Designing a minibinder against an Actinopolyspora tetratricopeptide repeat-containing protein

Target sequence: MLLDRSLRRRLTPERRTKIRRNLATFHFLGGDYRAALEEYTTLLAEFGDDSGVPVASVLECRFMAATCRMELGEDQRAARELRSLLNEYLRLLPSELERILEVRVQLATLLSNTGETNAARELLRQVLAAATTEESQLHAEQARRMLARLDELGR

Starting binder: MKKLADRIINFLGIDDADLISFDEEKGEAEYLYTFLNEDGDLMIADIIISLDSLKVKFYKVKNGKEFEISKKEFIKEYKKYVKEVES

Computed backbone of the complex, before any changes:
Amino acid sequence: MLLDRSLRRRLTPERRTKIRRNLATFHFLGGDYRAALEEYTTLLAEFGDDSGVPVASVLECRFMAATCRMELGEDQRAARELRSLLNEYLRLLPSELERILEVRVQLATLLSNTGETNAARELLRQVLAAATTEESQLHAEQARRMLARLDELGR
Amino acid sequence: MKKLADRIINFLGIDDADLISFDEEKGEAEYLYTFLNEDGDLMIADIIISLDSLKVKFYKVKNGKEFEISKKEFIKEYKKYVKEVES
């Protein structure tokens, strides 16, 4: 049996952070969203410009922290965090189309849950306008289903 | 379909898990994340990803036999592993 793949490389701050990030992921997959949120928050507090952690990884951890808050019922705080995250994706990683679409869909879900249906519809229309590639068609389909659901409810 | 699995795995930050199967009819991808515990037993997180679900089961392989274990036991062993790597 092969050893853990991390044993084949010199441990860097980035790799050490990755292994700790996996702990947060296992809490999330196991449904312990409070423990996952605590681990993501601890990691985020340790990130800095000279930490050696790619900005993409930082934004992914922010997405997962907001998702944990959503699962814990903290919808308003999760929505505020996703709005800020969306702005940072657009500023720092504008070419990450599929991740940006995922943030928009998640934010629209939260806004729909809290009754902010006009804002949710606008985000979903932005998803449809941007989802023009084969790789983004799953987001487009999801956005169409969500818009149809809102229409059925008269919202 | 590999793109769907990559989308979910990339946010979770477990992109060093190994893709071991893909069922085209169900649209499901299966990933394994593994490490060795203090005793040299192979610890496994078996992650099943579909369009609308994420499922996980945890196992320990001891003396060539696979045993399903609780998430609590897996996480306990993983915390020890993290501590060893950090020291």

All structures and binding effects described here are computed, so however plausible they seem, they remain unmeasured predictions.

What does I47F do to the starting binder? Ile47, on the binder's third strand, rests against the target's Leu29. The candidate is predicted to bind more weakly and is set aside. Phenylalanine still touches Leu29 but finds no new partner, while the binder's Arg7 loses its salt bridge to the target's Glu102. The larger ring may disturb the fit some distance away.

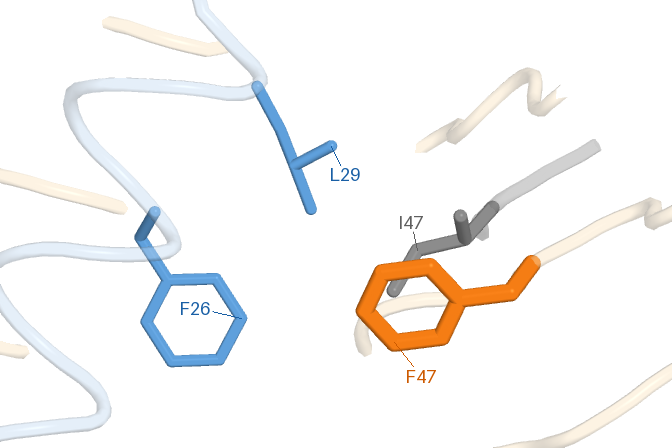
I47F is shown near the target's Phe26 and Leu29, with the old side chain gray, the new one orange and target residues blue. In every panel, a dashed line is a polar contact in that particular model; the text counts only contacts that most of the models share.

How does L12N fare? Leu12, in the binder's first helix, packs against the target's Thr25, Phe28 and Met64, and its backbone forms a hydrogen bond with Thr25. The substitution is expected to reduce affinity, so the starting design remains the current lead. Asparagine makes no stable contact, and the binder shifts on the target. A small polar amide is probably a poor partner for this largely nonpolar patch.

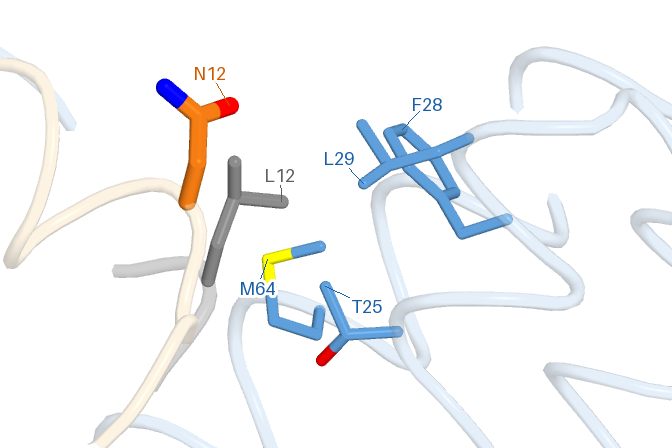
L12N is shown with the target's Thr25, Phe28, Leu29 and Met64.

What happens with Y33R? Tyr33, on the binder's second strand, hydrogen-bonds to the target's Asn22 and lies against both Asn22 and Phe26. This candidate is predicted to bind more tightly and becomes the current lead. Arginine keeps the hydrogen bond and the Phe26 contact, but puts positive charge near the target's Lys18, so the local contacts do not explain the gain. A small readjustment may help: the binder's Arg7 now hydrogen-bonds to the target's Gln142 and its Phe11 reaches Met64, although some other packing is lost.

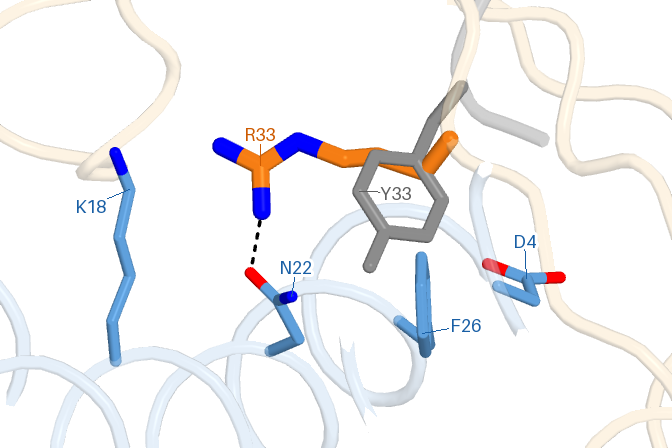
Y33R is shown with the target's Asp4, Lys18, Asn22 and Phe26.

What is the effect of Y78F? In the current lead, Tyr78 of the binder's second helix sits among the target's Ile19, Asn22, Leu23 and Phe26, with hydrogen bonds to Asn22 and the Ile19 backbone. The candidate is expected to be a much weaker binder and is dropped. Phenylalanine touches the same four residues but makes neither hydrogen bond. Since only a hydroxyl has been removed, that group appears to be an important anchor.

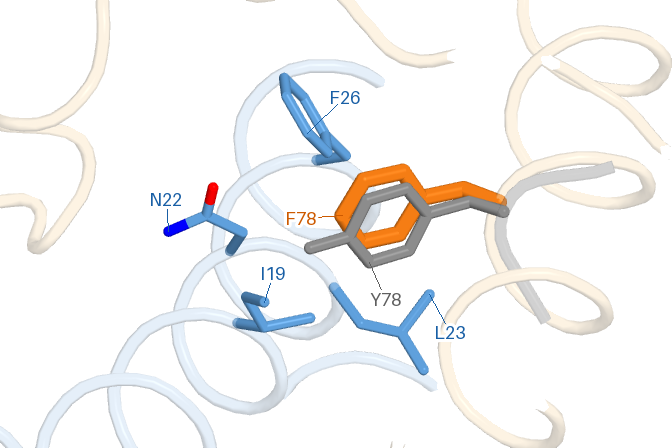
Y78F is shown with the target's Ile19, Asn22, Leu23 and Phe26.

Does N37Y change anything? Asn37, on the binder's second strand, has no lasting contact with the target. Weaker binding is predicted, and the current lead stands. Tyrosine reaches the target's Met1 and Leu2, while the binder's Arg33 gives up its hydrogen bond to Asn22 and pairs with the target's Asp4. Contacts with a possibly mobile chain end may be worth less than the arrangement they displace.

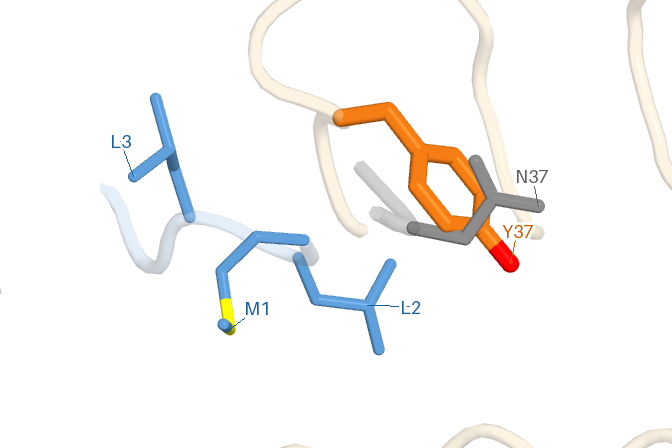
N37Y is shown near the target's Met1, Leu2 and Leu3, with the old binder laid onto the new pose.

What about F11Y? Phe11, in the binder's first helix, nestles against the target's Glu60, Phe63, Met64, Arg99 and Glu102, with a backbone hydrogen bond to Arg21. The candidate is predicted to bind more weakly and is not kept. Tyrosine adds a hydrogen bond to Glu102 but loses touch with Met64, and the binder's Arg7 lets go of the target's His139 and Gln142. The new bond may not repay the cost of stripping water from the hydroxyl and making room for it.

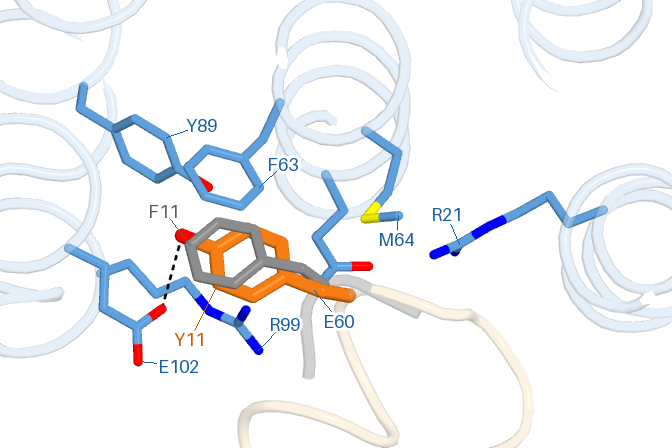
F11Y is shown with the target's Arg21, Glu60, Phe63, Met64, Arg99 and Glu102.

How does Y81F compare with the current lead? Tyr81, in the binder's second helix, leans on the target's Ile19. Predicted affinity is about the same, and tyrosine stays. Phenylalanine preserves the contact, which suggests that the ring does the work. Unlike that of the binder's Tyr78, this hydroxyl has no hydrogen bond with the target to lose.

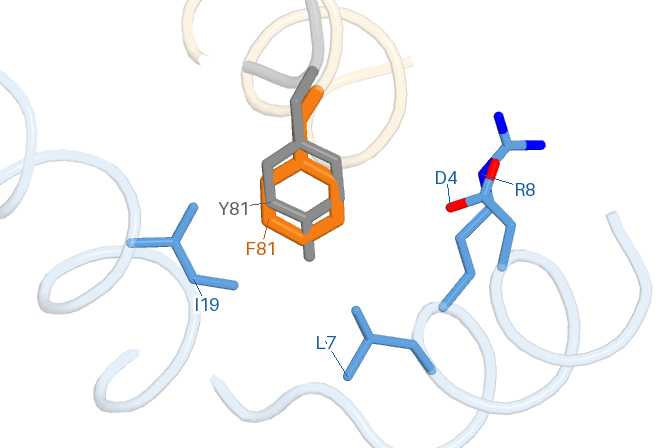
Y81F is shown with the target's Asp4, Leu7, Arg8 and Ile19.

What follows from F74Y? Phe74, also in the binder's second helix, packs against the target's Phe26. The substitution is expected to reduce affinity sharply and is rejected. The model cannot place this binder reliably, so no new contacts can be described. One possibility is that the site needs a wholly nonpolar side chain and cannot accommodate a hydroxyl.

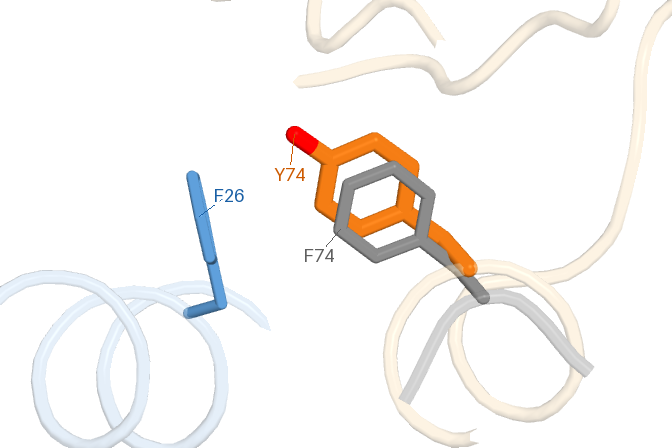
F74Y is shown beside the target's Phe26.

Where does L12I leave the design? The binder's Leu12 still contacts the target's Thr25, Phe28 and Met64. This candidate is predicted to bind far more weakly, so leucine is retained. Isoleucine keeps Thr25 and Met64 but misses Phe28, and the binder's Arg7 parts from the target's Glu102 and His139. The two side chains are equal in size and similarly greasy, so shape is the likely cause: isoleucine branches next to the backbone, which may sit awkwardly in this helix.

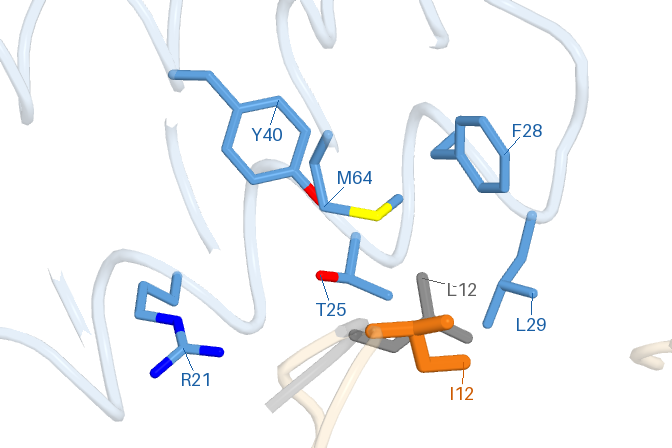
L12I is shown with the target's Thr25, Phe28, Leu29 and Met64.

What does K71Y do? In the current lead, Lys71 of the binder's second helix hydrogen-bonds to the target's His27, touches Gly30 and forms a salt bridge with Asp32. The substitution is expected to enhance affinity, and the candidate, now carrying Y33R+K71Y, becomes the current lead. Tyrosine hydrogen-bonds to both His27 and Asp32 and packs against all three residues. A broad, rigid ring that retains the polar partners plausibly offers more than a flexible lysine's salt bridge.

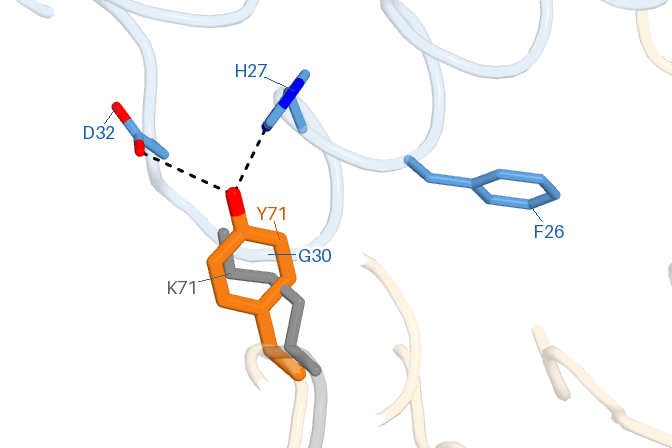
K71Y is shown with the target's Phe26, His27, Gly30 and Asp32.

How does the binder respond to D15W? Its loop residue Asp15 forms a salt bridge with the target's Lys18. The result is expected to be a weaker binder and is not carried forward. Tryptophan lies against Lys18 but cannot pair with its charge. The binder's Phe11 and Leu12 also lose their respective contacts with the target's Met64 and Phe28, so both the missing charge and the added bulk may contribute.

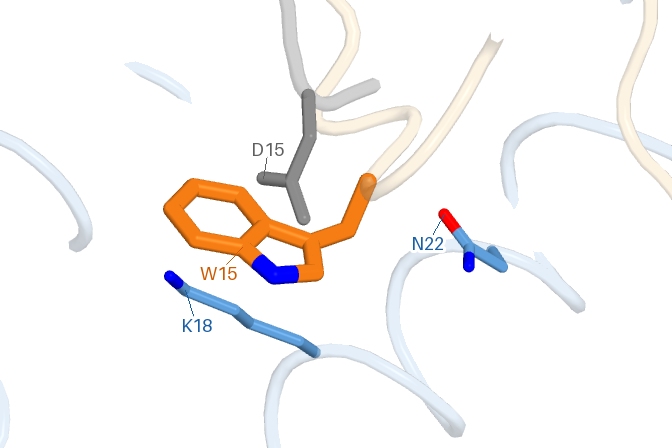
D15W is shown with the target's Lys18 and Asn22.

Does I8Q make a difference? Ile8, in the binder's first helix, only grazes the target's Met64. Predicted binding is essentially unchanged, and the current lead keeps isoleucine. Glutamine finds no steady partner. Despite a few contact changes elsewhere, this position seems to contribute little to the interface.

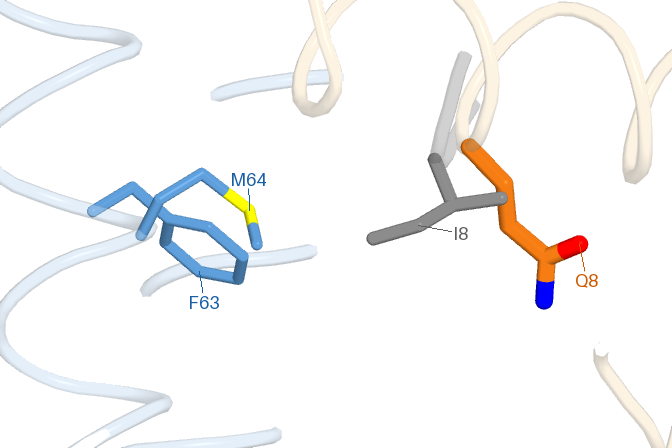
I8Q is shown with the target's Phe63 and Met64.

What comes of F74E? The substitution replaces the binder ring that meets the target's Phe26. Much weaker binding is predicted, and the candidate is discarded. As with tyrosine here, no trustworthy arrangement of the complex emerges. Both replacements bring polar oxygen into a nonpolar contact, which could upset the interface or the binder's own fold; the contacts cannot tell us which.

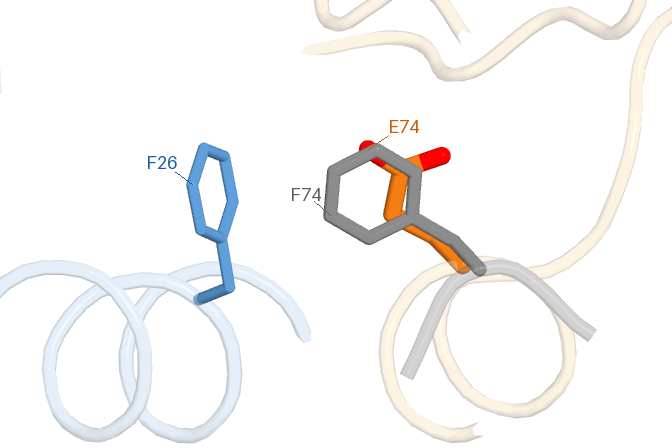
F74E is shown beside the target's Phe26.

And L12G? This removes the binder side chain that contacts the target's Thr25, Phe28 and Met64. It is expected to reduce affinity, leaving the current lead in place. Glycine keeps only the backbone hydrogen bond to Thr25. Asparagine, isoleucine and glycine all lose Phe28, suggesting that leucine's reach matters. Lost packing alone cannot explain why isoleucine fares worst, though an ill-fitting branch might cost more than a gap.

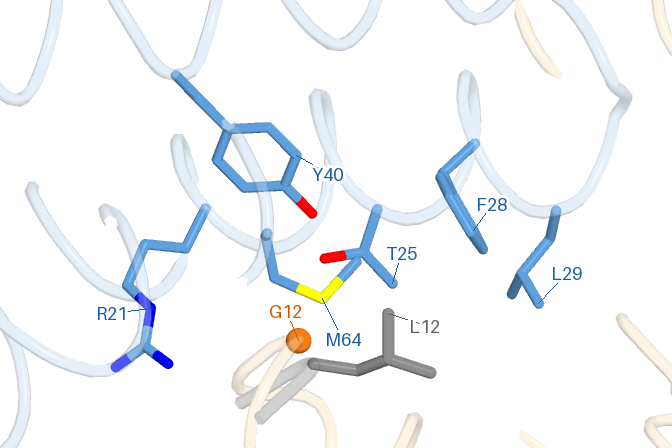
L12G is shown with the target's Arg21, Thr25, Phe28 and Met64.

What is the consequence of E86D? Glu86, near the end of the binder's second helix, packs against the target's Arg20 and forms a salt bridge with it. The candidate is predicted to bind about as tightly as the current lead, which is retained. The shorter aspartate only brushes Arg20. The bridge probably adds little, as is common for charge pairs exposed to water.

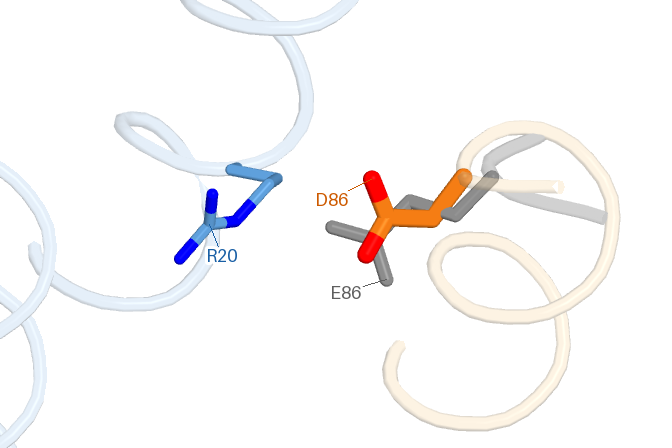
E86D is shown with the target's Arg20.

How does R7Q turn out? Arg7, in the binder's first helix, forms a salt bridge with the target's Glu102, hydrogen-bonds to His139 and Gln142, and packs against Glu102 and His139. No appreciable change in affinity is expected, and arginine stays. Glutamine exchanges that network for a contact with the target's Glu98. The contacts do not explain this tolerance, and it cautions against blaming earlier setbacks on lost Arg7 interactions alone.

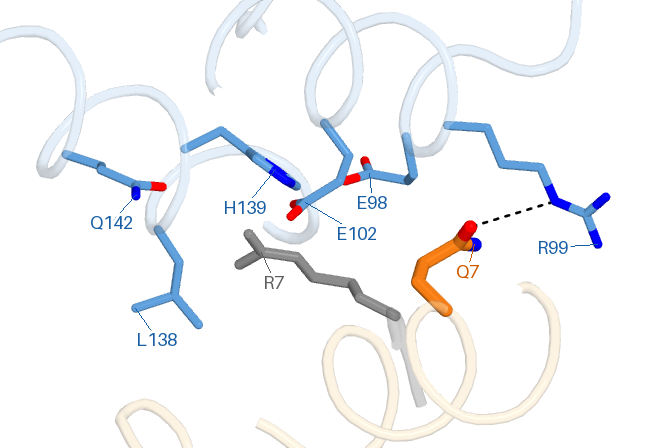
R7Q is shown with the target's Glu98, Glu102, His139 and Gln142.

The best design overall carries Y33R+K71Y. Its interface is modelled with confidence, and it is predicted to bind far more tightly than the starting binder.

Final binder: MKKLADRIINFLGIDDADLISFDEEKGEAEYLRTFLNEDGDLMIADIIISLDSLKVKFYKVKNGKEFEISYKEFIKEYKKYVKEVES

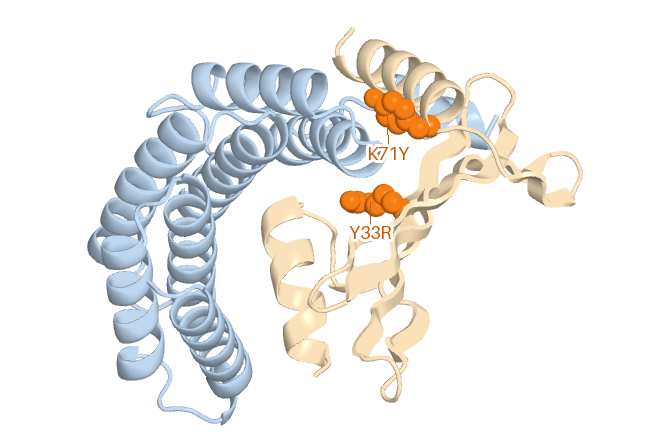
The whole final complex is shown with the target pale blue, the binder pale orange and the side chains that differ from the start as orange spheres.

For this target, the predictions favor a closely fitted nonpolar surface with well-placed hydrogen bonds. The binder's second helix needs Phe74 against the target's Phe26, and Tyr78 with its hydroxyl at the target's Ile19 backbone. Tyrosine at binder position 71 suits the target's His27, Gly30 and Asp32. In the first helix, the predictions favor Phe11 beside the target's Phe63 and Met64, and Leu12 reaching Phe28. The binder also does best with isoleucine at 47 against the target's Leu29, aspartate at 15 facing Lys18, and arginine at 33, although the reason for that last preference is unclear.

The predictions argue against polar groups at binder position 74, a hydroxyl on the ring at 11, smaller or beta-branched residues at 12, and the bulky aromatics tried at 15, 37 and 47. Positions 7, 8, 81 and 86 each tolerate the one substitution tested, so even a well-connected side chain need not be essential to predicted binding.